# Interface mutations in a minibinder against a DUF1844 protein

Target, a DUF1844 domain-containing protein from Kryptobacter tengchongensis: MKSMSLFEQLVFILYTQGWEQLGKIPNPITGKIEKKLEEAKFTIDLLDMLKEKTKGNLTEDEIRFLEYSISQLKINYFFEVENERKQKSETTPQNQS

Starting 75-residue minibinder: DEEEEKKLSELRKKQARKDVKQLEHIIRFIERLQREEEEEERREGRREPSPANRLIRKNLARFRAGYEYYKKIIQ

Two binder helices cover the target's helical Phe12, Thr16 and Trp19, and reach its N-terminus and its loop from Gly23 to Ile33. All structures and binding changes are computed, with no confirmation by measurement. Each design is built on and compared with the best design so far.

## Methionine in place of Glu40, valine in place of Leu55

When these mutations enter the binder, predicted affinity falls sharply. Leu55 rests against target Gln9, Phe12 and Ile13, which the shorter valine hardly reaches. Met40 gains contact with target Lys2, while binder Glu37 loses its hydrogen bond to the target's Met4 backbone. Either mutation could be responsible.

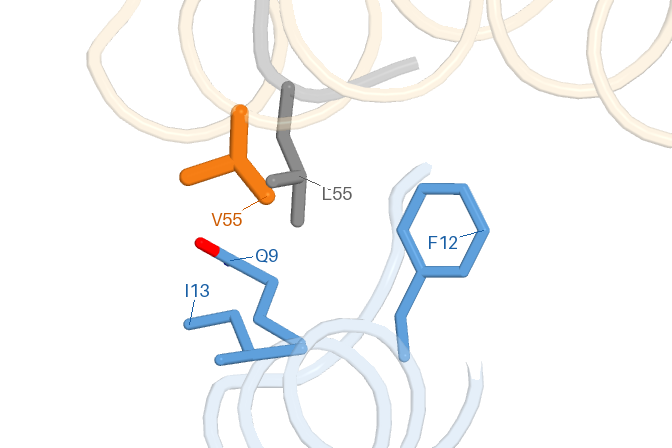
Valine (orange) in place of Leu55 (gray), with target Gln9, Phe12 and Ile13 (blue). These views use one predicted model apiece and draw its polar contacts as dashes; the text counts only contacts that most of the models share.

## Asparagine in place of Glu40, isoleucine in place of Leu55

This pair is predicted to be strongly unfavorable for binding. Asn40, like glutamate, only grazes the target's N-terminus, and Ile55 keeps leucine's partners. Binder Glu37 again loses its bond to the target backbone, which may contribute.

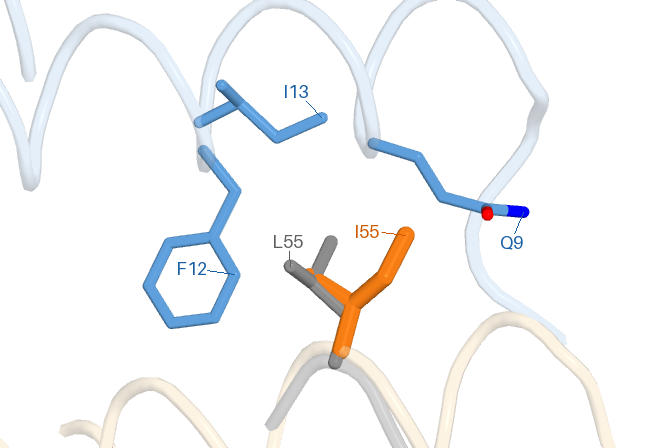
Isoleucine in place of Leu55, with target Gln9, Phe12 and Ile13.

## Isoleucine in place of Leu55

Given this mutation alone, the design is expected to fall far short of the best design so far. Isoleucine contacts target Gln9 and Phe12 but loses Ile13. Like valine, it branches next to the backbone, suggesting that leucine's shape matters beyond its hydrophobicity.

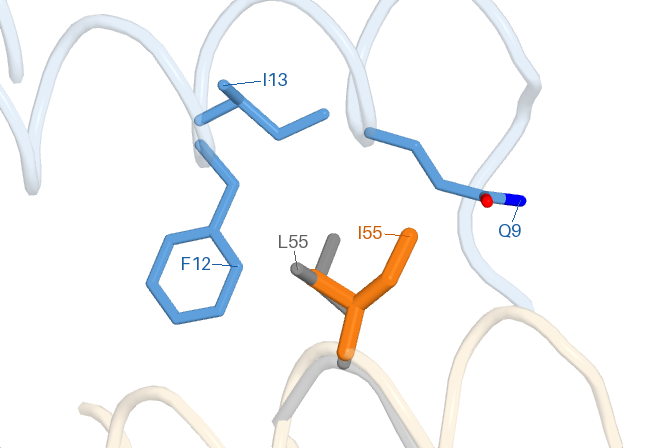
Isoleucine in place of Leu55, beside target Gln9, Phe12 and Ile13.

## Phenylalanine in place of Leu33

With phenylalanine here, modelled affinity falls. Leu33 lightly brushes target Phe65, whereas the ring lies against target Met4. The bulkier side chain may fit this space less well despite its new contact.

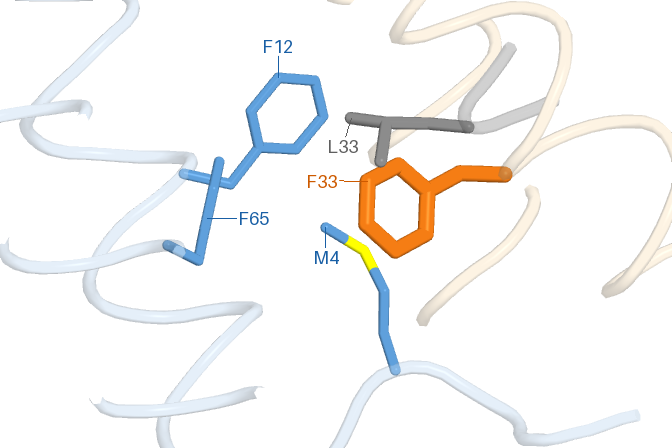
Phenylalanine in place of Leu33, with target Met4, Phe12 and Phe65.

## Valine in place of Leu23, glutamate in place of Arg62

These mutations are computed to be highly unfavorable for binding. Originally, Leu23 skims target Lys24 and Ile25, and Arg62 lies against target Thr16, Ile25 and Pro28. The mutant cannot be placed reliably on the target, so its contacts offer no explanation.

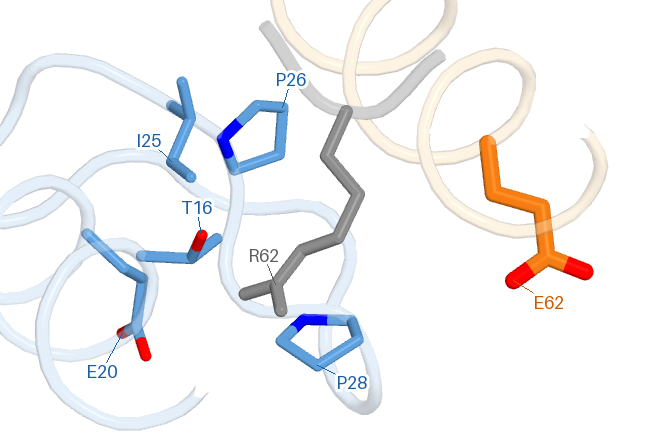
Glutamate in place of Arg62, overlaid on the earlier design's pose, with target Thr16, Glu20, Ile25 and Pro28.

## Methionine in place of Glu37

With this mutation, the design is expected to bind much more weakly than the best design so far. Glu37 hydrogen-bonds to target Ser3 and the Met4 backbone. Methionine touches both residues without those bonds, a likely cost that a new salt bridge from binder Arg62 to target Glu20 does not offset.

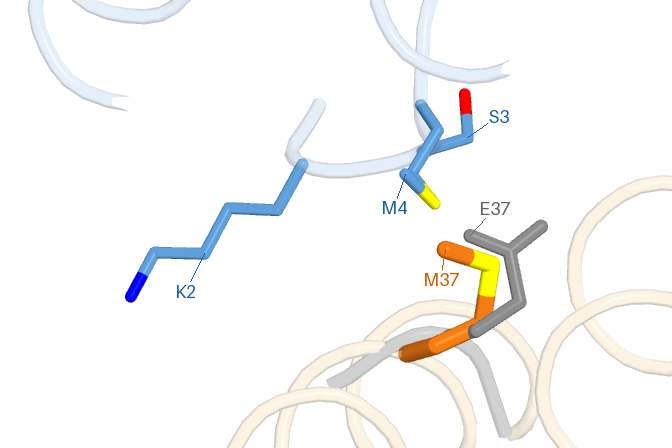
Methionine in place of Glu37, with target Lys2, Ser3 and Met4.

## Alanine in place of Asn59

When alanine takes this position, predicted affinity rises. Asn59 contacts target Phe12 and hydrogen-bonds to target Thr16; alanine keeps only the Phe12 contact. A small, nonpolar, helix-favoring residue may suit this aromatic neighbor better than an amide that must shed water. The mutation is carried forward.

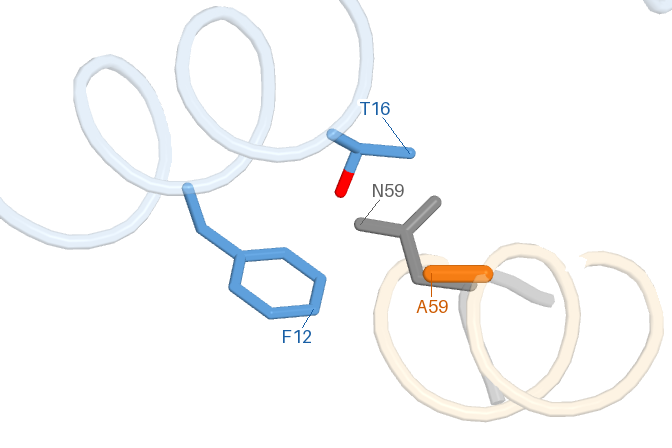
Alanine in place of Asn59, with target Phe12 and Thr16.

## Arginine in place of Leu11, alanine in place of Glu39

The pair is predicted to be neutral for binding. Leu11 has no stable target contact, and arginine only grazes target Glu90. Alanine gives up a faint contact with target Met1. Both positions appear peripheral, and neither mutation is kept.

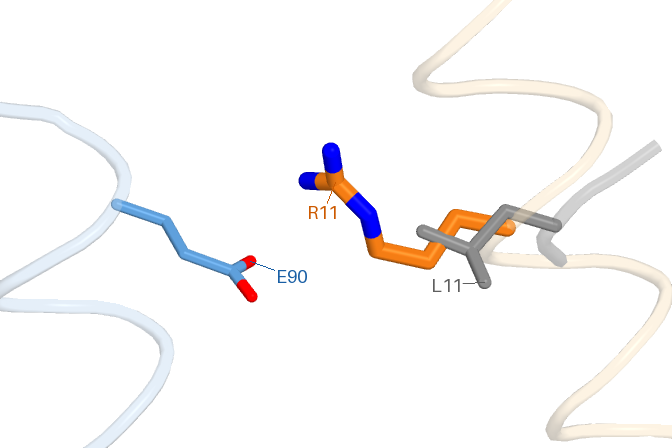
Arginine in place of Leu11, with target Glu90.

## Aspartate in place of Arg43, glutamine in place of Gly66

Given these mutations, the design is expected to trail the best design so far by a wide margin. Asp43 loses arginine's light contact with target Met1. Gln66 presses on target Ile25 and Pro26, which glycine merely skims, and binder Gln22, Phe63 and Ala65 each lose a contact. Crowding at the target loop is a plausible cause.

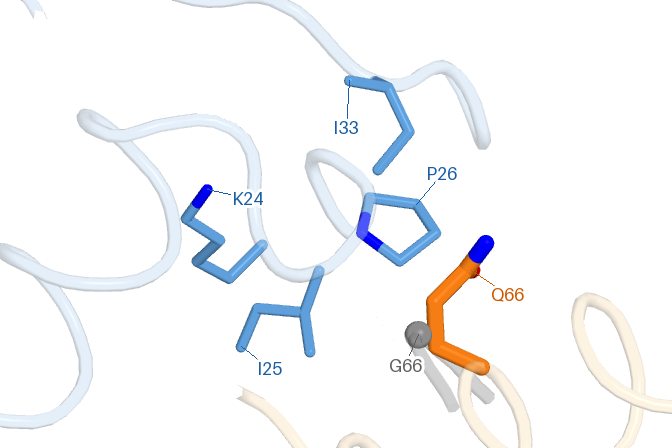
Glutamine in place of Gly66, with target Lys24, Ile25, Pro26 and Ile33.

## Proline in place of Ala52, aspartate in place of Arg62

When both enter the binder, computed affinity holds. Pro52 keeps alanine's contact with target Gln9 and adds Met4. Asp62 retains target Ile25 but loses Pro28 and a hydrogen bond to the Pro26 backbone. Gain and loss may cancel, and the pair is not retained.

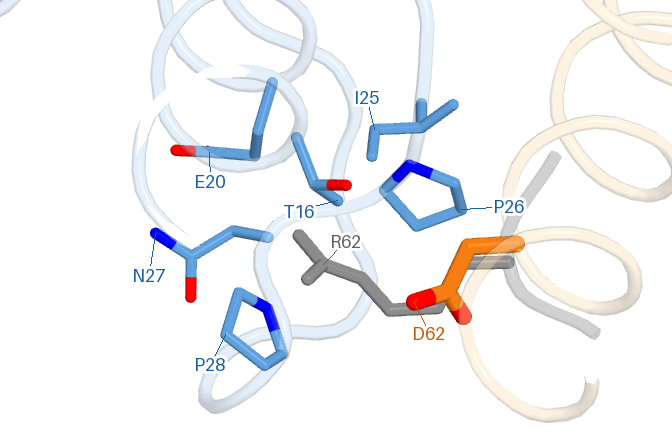
Aspartate in place of Arg62, with target Glu20, Ile25, Pro26 and Pro28.

## Threonine in place of Glu37, glutamine in place of Ala52

This combination is modelled as unfavorable for binding. The short Thr37 scarcely reaches target Ser3 and loses glutamate's hydrogen bonds. Gln52 stays against target Gln9 and gains a bond to the Met4 backbone, perhaps compensating in part.

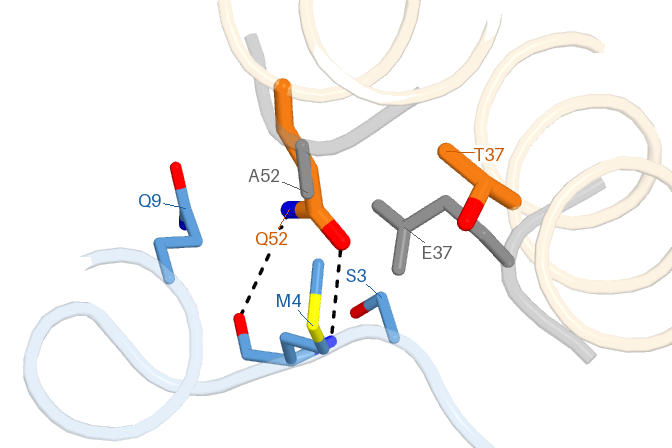
Threonine in place of Glu37 and glutamine in place of Ala52, with target Ser3, Met4 and Gln9.

## Alanine in place of Ile26, serine in place of Glu40

Given this pair, the design is expected to surpass the best design so far in binding. The smaller side chains keep their respective target partners, Trp19 and Ser3. Binder Gln15, Asp19 and Leu23 gain packing with target Asn83, Lys24 and Trp19, respectively, so reduced bulk may let the first helix settle closer. Neither mutation is tested alone, and both are carried forward.

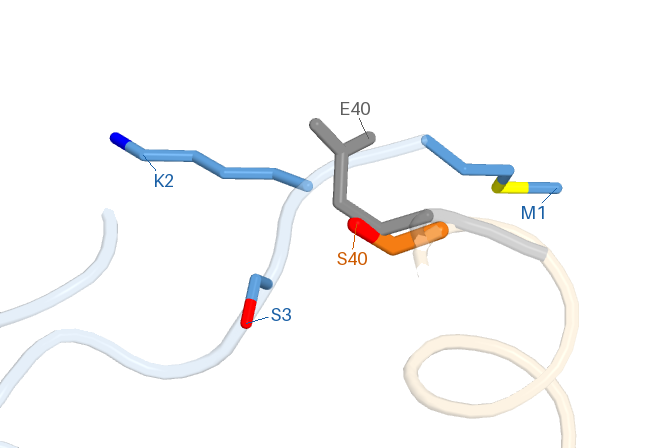
Serine in place of Glu40, with target Met1, Lys2 and Ser3.

## Alanine in place of both Glu39 and Pro51

With both alanines in the binder, predicted affinity stays about level. Position 39 loses its contact with target Met1, which appears dispensable, and position 51 only brushes target Gln9 before and after. Neither mutation is kept.

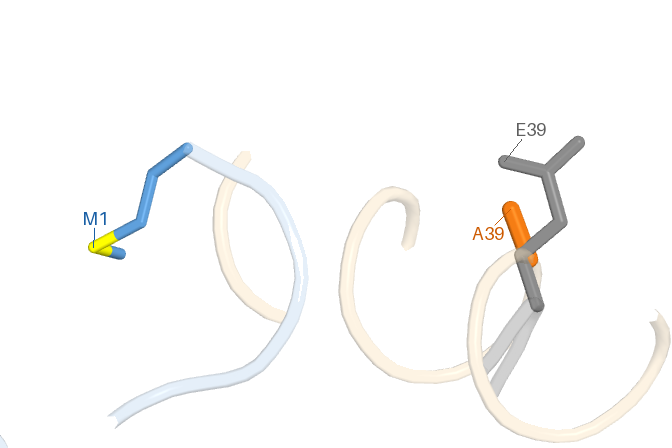
Alanine in place of Glu39, with target Met1.

## Alanine in place of Gly66, histidine in place of Tyr70

Together these are predicted to be very unfavorable for binding. Ala66 adds bulk against target Ile25, and binder Ala65 loses target Pro26, as in the Gln66 design. His70 lacks tyrosine's hydrogen bond to the target's Gly23 backbone and hardly meets Lys24. Crowding, the missing bond or both could explain the result.

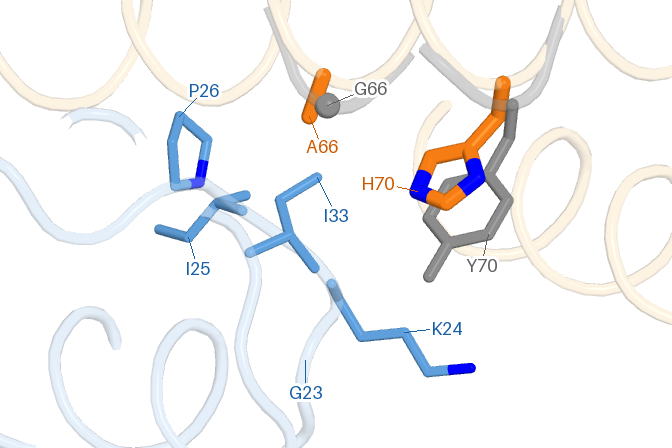
Alanine in place of Gly66 and histidine in place of Tyr70, with target Gly23 through Pro26 and Ile33.

## Tryptophan in place of Gln15, aspartate in place of Glu36

With these mutations, the design is expected to roughly equal the best design so far. Trp15 preserves glutamine's hydrogen bond and packing with target Asn83 and adds Gln87, while Asp36 loses a marginal contact with target Met1. The extra surface brings no evident benefit, and the pair is not retained.

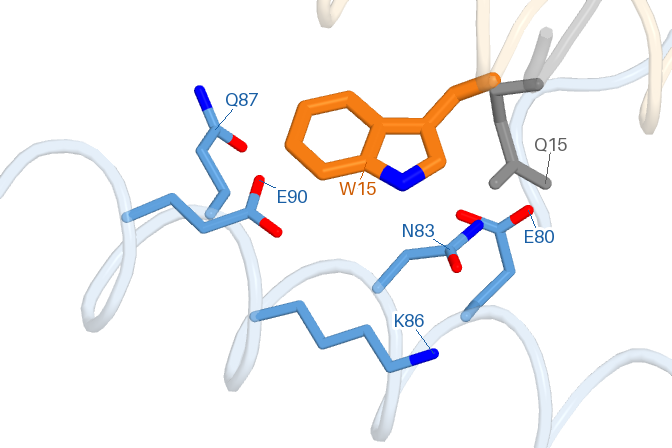
Tryptophan in place of Gln15, with target Asn83, Gln87 and their neighbors.

## Tyrosine in place of Glu37, isoleucine in place of Tyr70

When this pair enters the binder, computed affinity drops steeply. Tyr37 lies along target Lys2, Ser3 and Met4 without glutamate's hydrogen bonds. Ile70 keeps target Lys24 but cannot bond to Gly23. Packing seems a poor substitute for these polar contacts, though the two effects are not separated.

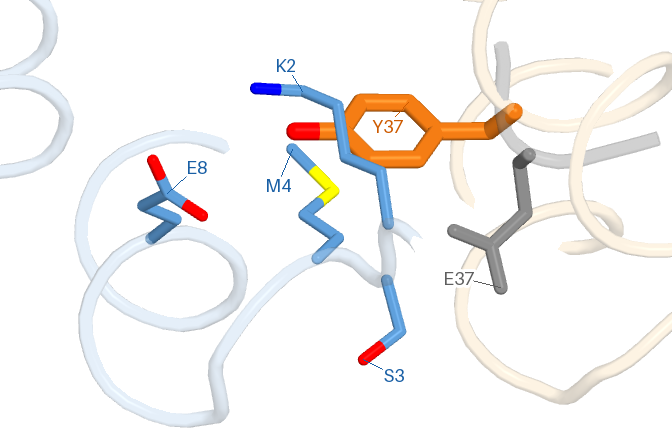
Tyrosine in place of Glu37, with target Lys2, Ser3, Met4 and Glu8.

## The final design and what the predictions favor

The best design overall has alanine in place of Ile26 and Asn59, and serine in place of Glu40. It is predicted to bind better than the start, with a confidently modelled interface.

Final sequence: DEEEEKKLSELRKKQARKDVKQLEHAIRFIERLQREEEESERREGRREPSPANRLIRKALARFRAGYEYYKKIIQ

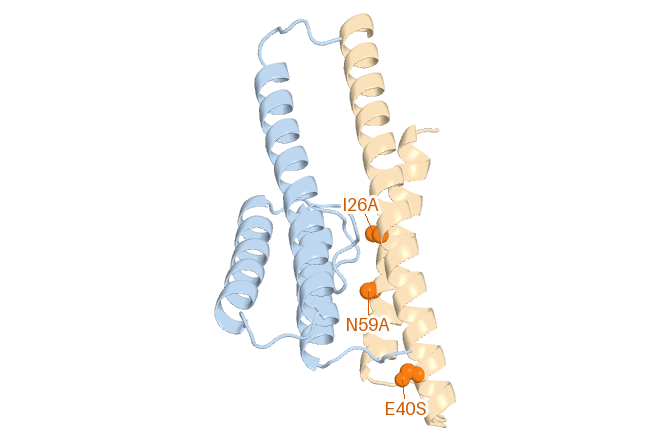
The final complex, with the target pale blue, the binder pale orange and its mutated Ala26, Ser40 and Ala59 side chains as orange spheres.

The predictions favor a hydrophobic center flanked by hydrogen bonds. Binder Leu55 covers target Gln9, Phe12 and Ile13, and a small Ala59 suits Phe12. Binder Leu23, Ala26 and Phe63 surround target Trp19, while the unvaried binder Phe29 meets target Tyr15, Phe65 and Tyr68. The binder's small Ala26 and Ser40 are favored as a pair.

On the flanks, the models favor binder Glu37 bonding to target Ser3 and Met4. They also favor binder Gly66 and Tyr70 at the target loop, although that evidence comes only from paired mutations. They argue against isoleucine or valine at binder position 55, phenylalanine at 33, added bulk at 66, and trading the hydrogen bonds at 37 or 70 for packing alone.